The target is rpabc3 of Dictyostelium discoideum, a subunit shared by DNA-directed RNA polymerases I, II and III. The site considered here combines several strands, a short helical segment and neighbouring loops.

Target sequence: MTSILFEDTFEVKEIDPDGKKFDRVSRFVCYSENYEMDLQIDIATHIYPLGHERFKMVLASSLNLDGSSDNSGSYDTNKPSLADKYDYVMYGKIFKYQKENSSSKVSVFASFGGLLVLLQGDPRYLPGIELDARIYLLIKKA

The starting binder was a 121-residue nanobody (VHH): QVQLVESGGALVQPGGSLRLSCAASGFTVSSSAMRWYRQAPGKEREWVAGIESGSGSTSYEDSVKGRFTISRDDARNTVYLQMNSLKPEDTAVYYCAKDKIYGDVIIFFYWGQGTQVTVSS

Predicted starting complex, target first:
């Protein structure tokens, strides 16, 4: 049993392509190395600066390393955690799952306290991704 | 702003001892939970030890329990890792870290540059 729902390494292609709308947040347009995913991701860049670089991203259902459920959303600093392996972690919810009419791809929309993420690609690589699921998004520089 | 600088890594023989230091600036170490991690070549970074804010309650990964001690010097704003009975499997780059929770949503980690510990057999 695994808490990891998706992982790949992404390359940042564009930063704020429609202009910067908020001082503390940037939108990154990224492509994945292995699973041909398109990613648009809002990151709190005041906290976590990110440039045109590669990063590893994981979507996980739990921070527990043994794969057990954790529905609390709280981070326990007294034991090892999946979060300990990463630099920047967000907790949020998948609020829209959309099939494309003319392709086999899906669009997955998630919100992390108002920070938006759009992940698009082949649903065969997203088997644990479901509407209304609570998830962790974890990032470290590659 | 927040900076963590590790030092004290060295080449030591098995059974030897070493004390690592993590000098902190931009925050008070006693007000934050502090952690030591290590990363061996070709392996993922793993948690080693932690010390809680305030009370200083400590915790350790099973393989280092009884050999390593994390401590804190509030006057010097420095965290230590005393490593005794060193084994070849302790060879790694050791990192000091703190976390910050922003709202209920974001966990951000500050890392130092690391210090190399090599235990040669």
């Amino acid at each position: 049993m695994t808490s990891i729902l998706f992982e790949d390494t992404f390359e940042v292609k564009e930063i704020d392509p429609d202009g910067k709308k908020f001082d503390r947040v940037s939108r990154f347009v990224c492509y994945s190395e292995n699973y041909e995913m398109d990613l648009q991701i809002d990151i709190a860049t005041h906290i976590y600066p990110l440039g045109h670089e590669r990063f590893k991203m994981v979507l996980a259902s739990s921070l527990n390393l043994d794969g057990s459920s954790d529905n609390s959303g709280s981070y326990d600093t007294n034991k090892p955690s999946l979060a300990d392996k990463y630099d920047y972690v967000m907790y949020g919810k998948i609020f829209k799952y959309q099939k494309e009419n003319s392709s086999s791809k899906v669009s997955v929309f998630a919100s992390f306290g108002g920070l938006l993420v759009l992940l698009q690609g082949d649903p065969r690589y997203l088997p644990g991704i479901e509407l209304d699921a609570r998830i962790y998004l974890l990032i470290k520089k590659a | 702003q927040v900076q963590l600088v590790e030092s004290g890594g060295a080449l030591v023989q098995p059974g030897g001892s070493l004390r690592l230091s993590c000098a902190a600036s931009g925050f008070t170490v006693s007000s934050s939970a502090m952690r030591w991690y290590r990363q061996a070549p070709g392996k993922e970074r793993e948690w080693v030890a932690g010390i809680e804010s305030g009370s200083g309650s400590t915790s350790y990964e099973d393989s280092v329990k009884g050999r390593f001690t994390i401590s804190r010097d509030d006057a010097r704003n420095t965290v230590y890792l005393q490593m005794n009975s060193l084994k070849p499997e302790d060879t790694a780059v050791y990192y000091c870290a703190k976390d910050k929770i922003y709202g209920d949503v974001i966990i951000f980690f500050y890392w130092g540059q690391g210090t190399q510990v090599t235990v040669s057999s």

All structures and outcomes described here were computed rather than measured, and remain unverified predictions. Residues are numbered sequentially along each chain, not by an antibody scheme. Each variant was made from, and compared with, the best design up to that point, called the parent sequence.

The first variant carried Asp99Leu/Tyr102Glu/Ile107Pro in the binder's third complementarity-determining loop, CDR3. The starting nanobody could not be placed reliably on the target, so the old residues had no assignable contacts. With these changes, the binder was expected to bind less tightly. Its placement remained uncertain, leaving the decline unexplained.

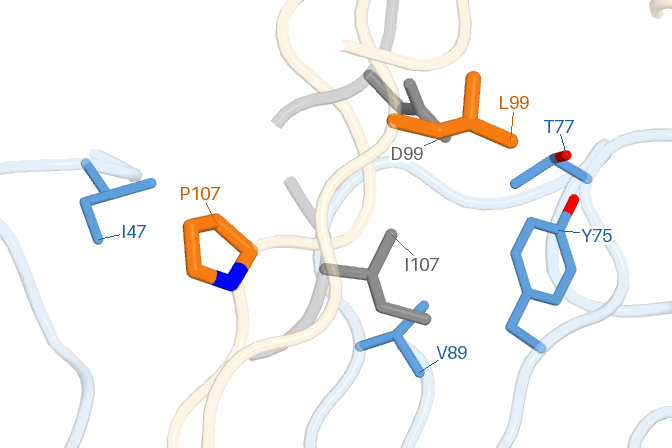
Ile107Pro and Asp99Leu near target Ile47, Tyr75, Thr77 and Val89, with old side chains in gray, new ones in orange and target residues in blue. Only one of the repeated predictions is pictured each time, with dashes for its possible hydrogen bonds; some don't hold up in repeat predictions, and the text doesn't count them.

Tyr102Trp/Val105Gln/Phe109Gly enlarged one CDR3 ring, introduced an amide and removed another ring, again at positions without known partners. The prediction was that the binder would bind worse if these changes were made. No dependable complex emerged to show why.

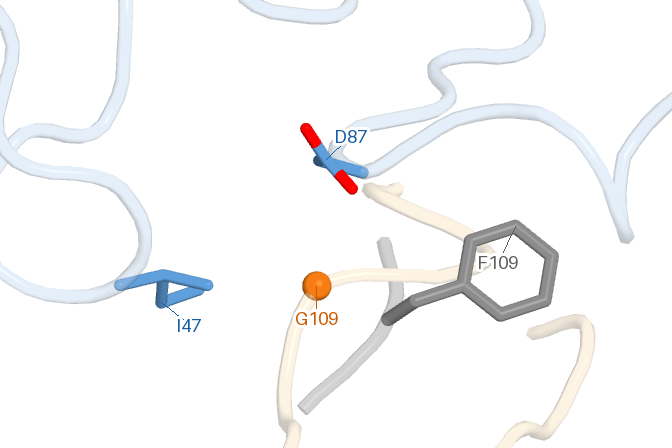
Phe109Gly near target Ile47 and Asp87, with the old binder laid onto the new pose.

Val105Phe/Ile107Phe/Phe108Ile redistributed aromatic and branched side chains along the same unplaced loop. This left the nanobody an about equally good binder in the model. Its position was still unresolved, and the parent sequence was retained.

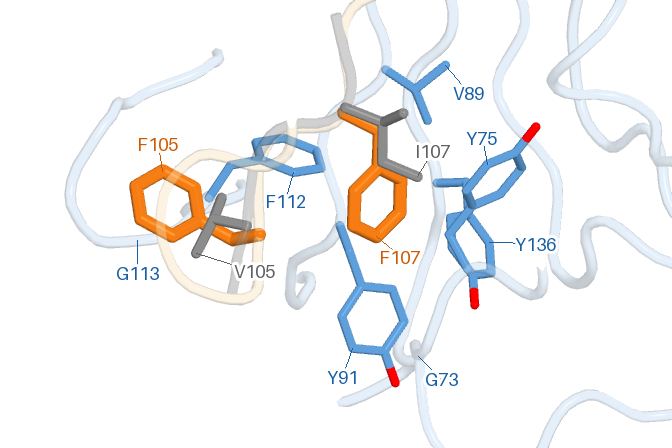
Ile107Phe and Val105Phe among target Gly73, Tyr75, Val89, Tyr91, Phe112, Gly113 and Tyr136.

Ile107Tyr exchanged a CDR3 isoleucine, still without defined contacts, for a phenol. As computed, the change rendered the binder no more or less sticky toward the target. It brought no clear binding mode and was not kept.

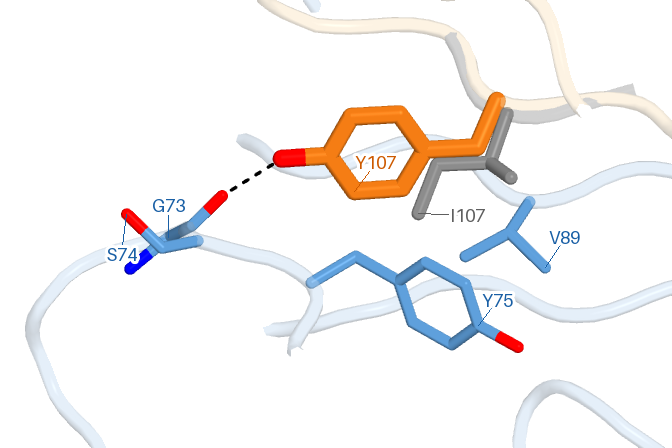
Ile107Tyr beside target Gly73, Ser74, Tyr75 and Val89.

Val105Phe, by itself, replaced a small branched side chain of the unplaced CDR3 with a phenyl ring. Against the target, it made for a better predicted binder and was carried forward. The complex was now well defined: binder Phe105 lay against target Phe112, Gly113 and Leu115, and its backbone hydrogen-bonded to that of target Tyr91. The ring probably anchored the loop on this nonpolar patch, letting it pair with the target strand. The same change had brought no gain alongside Ile107Phe/Phe108Ile, which suggests that those companions had cancelled its benefit.

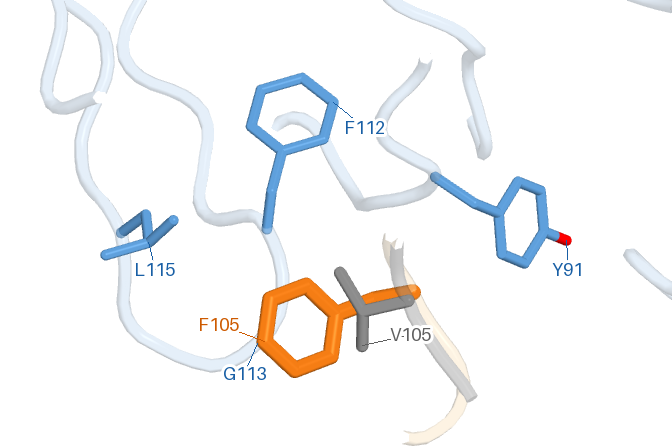
Val105Phe with target Tyr91, Phe112, Gly113 and Leu115.

Ala33Thr/Phe105Tyr/Phe108Asp altered that ring together with CDR1 Ala33, which touched target Thr77, and CDR3 Phe108, which rested on target Ile47 and Tyr48. In silico, the combination lowered affinity for the target, and the binder lost its defined position. A hydroxyl or carboxylate facing nonpolar surface may have been costly, but the changes could not be judged separately.

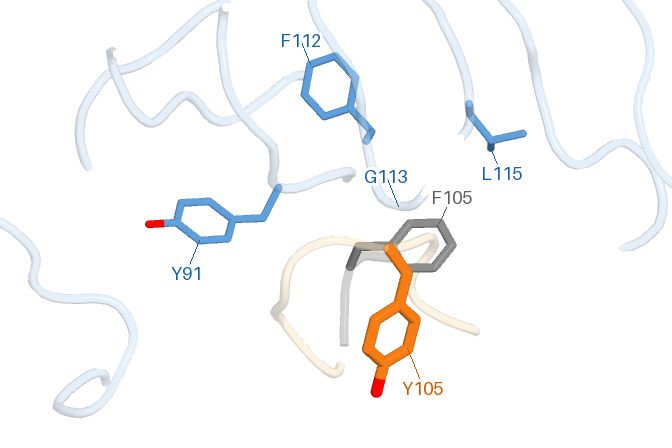
Phe105Tyr with target Tyr91, Phe112, Gly113 and Leu115.

Phe109Tyr added a hydroxyl to a CDR3 residue that contacted target Tyr75 and Ala83 and paired through its backbone with target Asp87. With this change, the binder was expected to bind less tightly. The model no longer settled on a complex, perhaps because the hydroxyl did not fit the loop as it was then arranged.

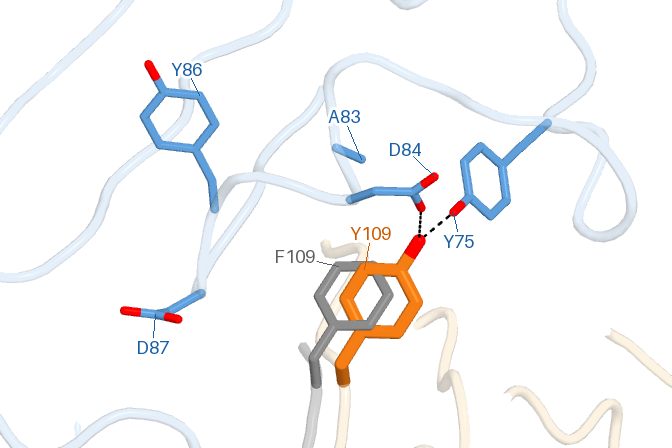
Phe109Tyr among target Tyr75, Ala83, Asp84, Tyr86 and Asp87.

Ile107Gln placed an amide where the binder's isoleucine had leaned on target Tyr75 and shared a backbone hydrogen bond with target Val89. If this change was made, the model indicated, the binder would bind worse. The pose became unreliable, so lost nonpolar contact with target Tyr75 was only a possible contributor.

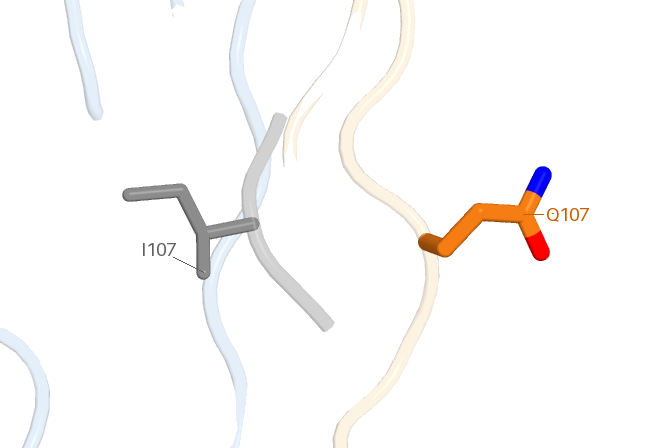
Ile107Gln with the old binder laid onto the new pose and no target residue close enough to be drawn.

Phe105Ile/Ile107Leu/Phe109Asn changed the CDR3 residues whose backbones paired with target Tyr91, Val89 and Asp87, respectively. It probably left the nanobody a weaker binder, though the prediction carried some doubt. No trustworthy placement remained, and the removal of both rings was a plausible but unproven cause.

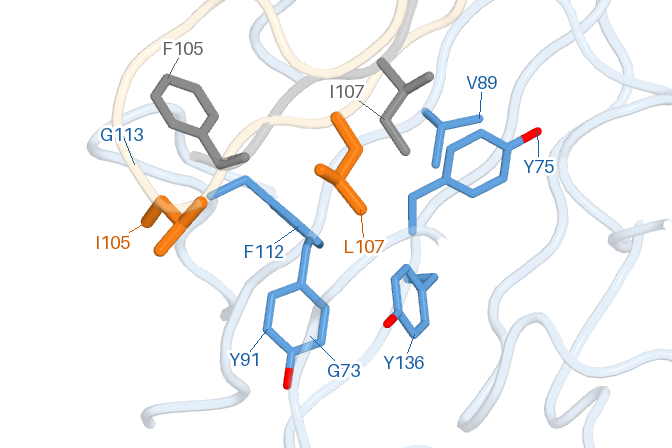
Ile107Leu and Phe105Ile among target Gly73, Tyr75, Val89, Tyr91, Phe112, Gly113 and Tyr136.

Tyr102Phe removed the hydroxyl from a CDR3 ring lying against target His46 and Ile47. In the model, this rendered the binder less sticky toward the target. Its position also became uncertain, a result the contacts did not explain, since the hydroxyl had no identified hydrogen bond to the target.

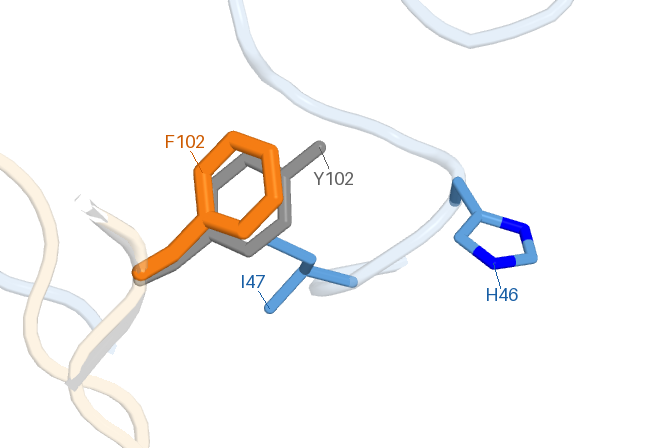
Tyr102Phe beside target His46 and Ile47.

Arg35Tyr replaced a CDR1 arginine that formed a salt bridge with target Asp84, touched target Tyr75 and Thr77, and hydrogen-bonded to the former and to the backbone of the latter. Against the target, the change made for a worse predicted binder. No firm pose survived, presumably because a neutral, rigid ring could not reproduce the charge pairing and reach of arginine.

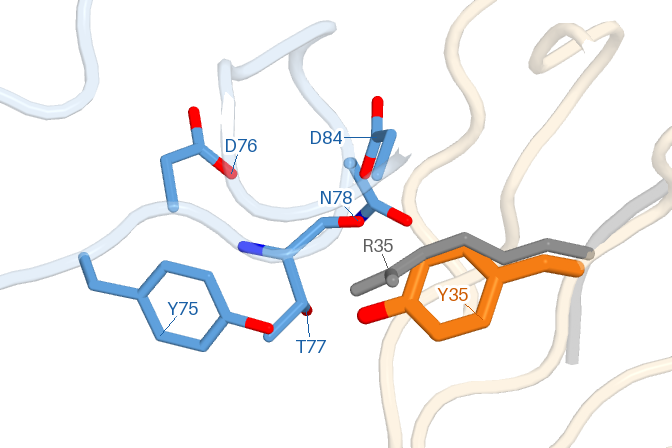
Arg35Tyr among target Tyr75, Asp76, Thr77, Asn78 and Asp84.

Glu52Tyr/Phe108Arg/Phe109Tyr spanned two binder loops. In CDR2, Glu52 had hydrogen-bonded to target Asn78. In CDR3, Phe108 had touched target Ile47 and Tyr48, and Phe109 target Tyr75, Ala83 and Asp87. In silico, the combination raised affinity greatly, and it became the parent sequence.

Binder Tyr52 now stretched along target Asn78, Lys79 and Pro80 and hydrogen-bonded to target Asp84. Binder Arg108 kept the old ring's neighbours and added a hydrogen bond to the backbone of target Ile47, while binder Tyr109 bonded to the backbone of target Ala83 and met target Tyr86. Framework contacts rearranged around target Asp84, and binder Arg45 lost a salt bridge to target Asp87. Side chains that both packed and hydrogen-bonded seemed to suit this mixed surface, although no single change could be credited. Phe109Tyr had been unfavorable alone, so its cost was either outweighed or relieved here.

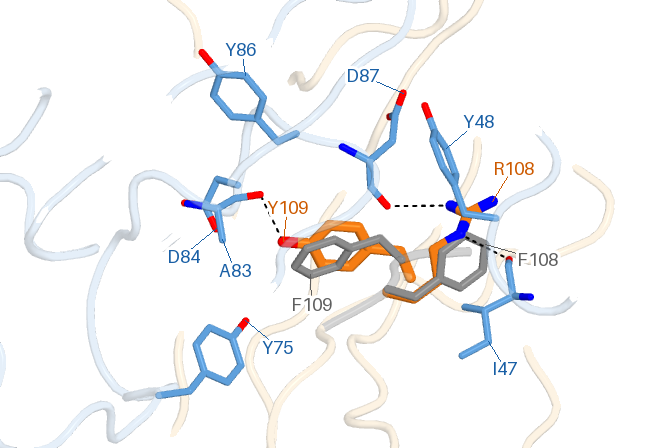
Phe109Tyr and Phe108Arg among target Ile47, Tyr48, Tyr75, Ala83, Asp84, Tyr86 and Asp87.

Ile107Ser put a small polar residue where the binder's isoleucine touched target Tyr75 and Val89 and paired with the latter's backbone. With this change, the binder was expected to bind more tightly, and it was carried forward. Binder Ser107 lay against target Ile47 and hydrogen-bonded to its backbone. The strand pairing had slipped by one residue, so that binder Asp104, Ile106 and Arg108 faced target Tyr91, Val89 and Asp87. A short hydroxyl-bearing side chain probably stabilized this new register. Polarity alone seemed insufficient, given the result with glutamine in an earlier parent sequence.

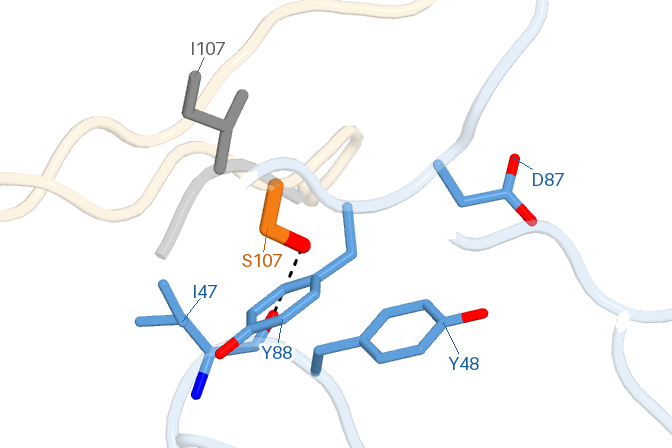
Ile107Ser near target Ile47, Tyr48, Asp87 and Tyr88, with the old binder laid onto the new pose.

Ser107Val exchanged that serine, bonded to target Ile47, for a small branched hydrocarbon. If this change was made, the binder was predicted to bind worse. Valine still touched target Ile47 but made no hydrogen bond, and binder Asp104 lost its pairing with target Tyr91. This supported a role for the serine hydroxyl in holding the loop.

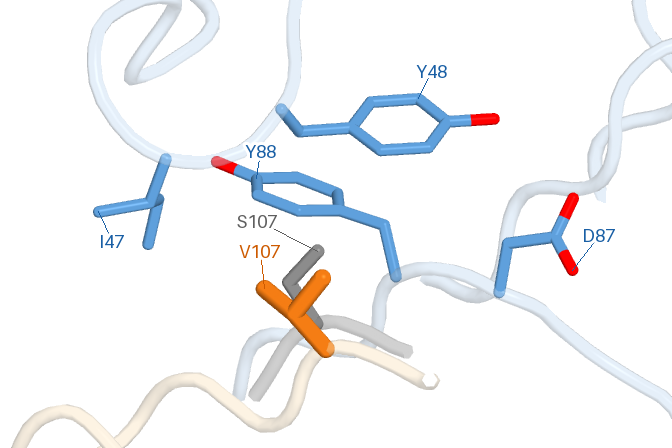
Ser107Val near target Ile47, Tyr48, Asp87 and Tyr88.

Ile101Phe enlarged a CDR3 residue that only grazed target Tyr75 and Thr77. It left the nanobody a weaker binder in the model. The ring did reach target Tyr75, but the binder shifted, and its Arg35 and Asp99 lost their hydrogen bonds to that tyrosine. The added packing apparently did not repay the disturbed polar network.

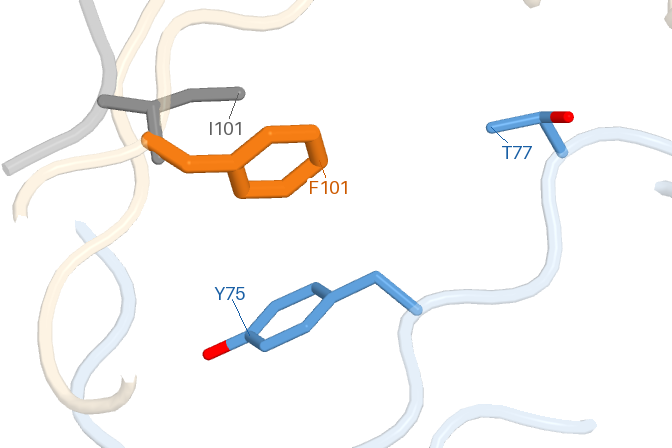
Ile101Phe beside target Tyr75 and Thr77.

Arg35Lys kept the positive charge of the CDR1 residue that linked target Tyr75 and Asp84. Against the target, it made for a far worse predicted binder. Lysine retained both the hydrogen bond and the salt bridge, so its own contacts did not explain so large a loss. Binder Asp99, however, now lay close to the like charge of target Asp84, and binder Phe105 lost touch with target Met90. The broad guanidinium group may have organized this region in a way that neither lysine nor tyrosine could.

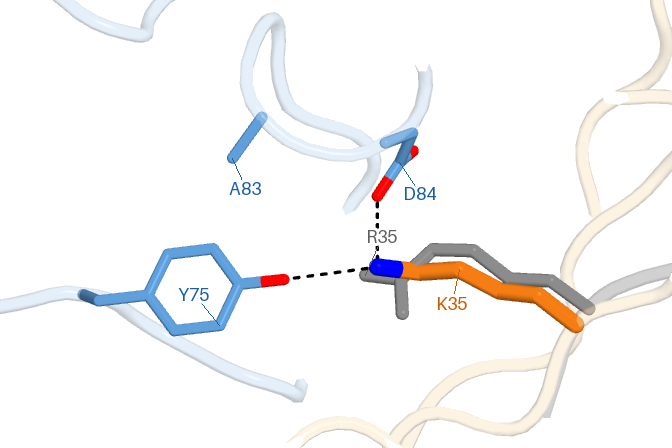
Arg35Lys with target Tyr75, Ala83 and Asp84.

Arg108Asp reversed the charge of a CDR3 residue that hydrogen-bonded to target Tyr75 and to the backbones of target Ala83, Tyr86 and Asp87. In silico, it lowered affinity sharply. The aspartate merely touched target Ile47 and Tyr88, the pose moved, and binder Asp104 came unpaired from target Tyr91. A short carboxylate cannot donate hydrogen bonds to backbone carbonyls, and it was probably also unwelcome near target Asp87.

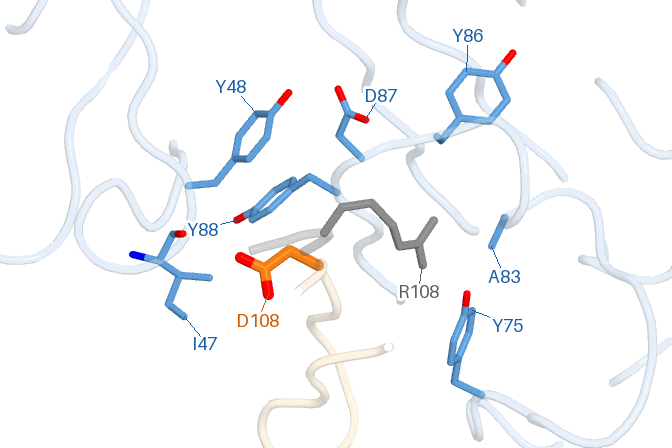
Arg108Asp among target Ile47, Tyr48, Tyr75, Ala83, Tyr86, Asp87 and Tyr88.

Ser59Asn/Ile106Trp/Ser107His enlarged CDR2 Ser59, which touched target Pro80, and two CDR3 residues: Ile106, which met target Tyr75 and Val89, and Ser107, which bonded to target Ile47. With these changes, the binder was expected to bind far less tightly. The asparagine stayed on target Pro80, the tryptophan extended to target Leu63 and Tyr136, and the histidine touched target Ile47 and Tyr88. Yet the serine's hydrogen bond vanished, as did that between binder Arg35 and target Tyr75. Bulk appeared to have displaced specific polar contacts, though no one change could be blamed.

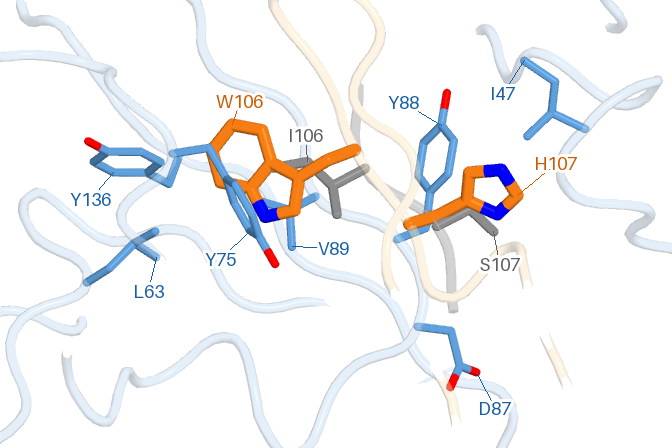
Ile106Trp and Ser107His among target Ile47, Leu63, Tyr75, Asp87, Tyr88, Val89 and Tyr136.

The best design overall carried Glu52Tyr/Val105Phe/Ile107Ser/Phe108Arg/Phe109Tyr. It was predicted to bind far better than the starting nanobody, through a confidently modelled interface.

Final sequence: QVQLVESGGALVQPGGSLRLSCAASGFTVSSSAMRWYRQAPGKEREWVAGIYSGSGSTSYEDSVKGRFTISRDDARNTVYLQMNSLKPEDTAVYYCAKDKIYGDFISRYYWGQGTQVTVSS

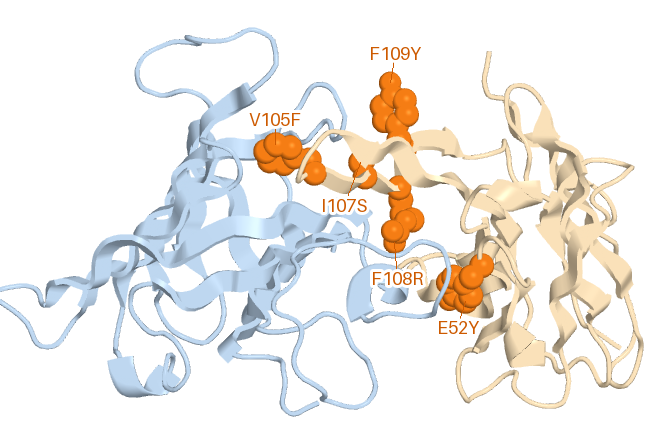
The whole final complex, with the target in pale blue, the binder in pale orange and side chains that differ from the start as orange spheres.

The predictions favored a binder whose CDR3 paired, backbone to backbone, with the target strand from Asp87 to Tyr91. Binder position 105 was best served by a phenyl ring, which in the final complex rested on target Ala44, Met90, Phe112 and Leu115. Position 107 favored a small hydrogen-bonding side chain directed at the backbone of target Ile47, and position 108 a long cationic donor reaching target Tyr75 and the backbones of target Ala83 and Tyr86. Beside this strand, binder position 35 called for arginine between target Tyr75 and Asp84. Tyrosines at binder positions 52 and 109, finally lying on the target's Asn78 to Pro80 loop and on its Ile47, were supported only as part of a combination.

The predictions disfavored lysine or tyrosine at binder position 35, an acid at 108, loss of the hydroxyl at 102 or 107, and added bulk at 101 or, tested only in combination, at 106 and 107. Larger side chains brought no modelled benefit where their extra contact came at the expense of the hydrogen bonds around target Tyr75.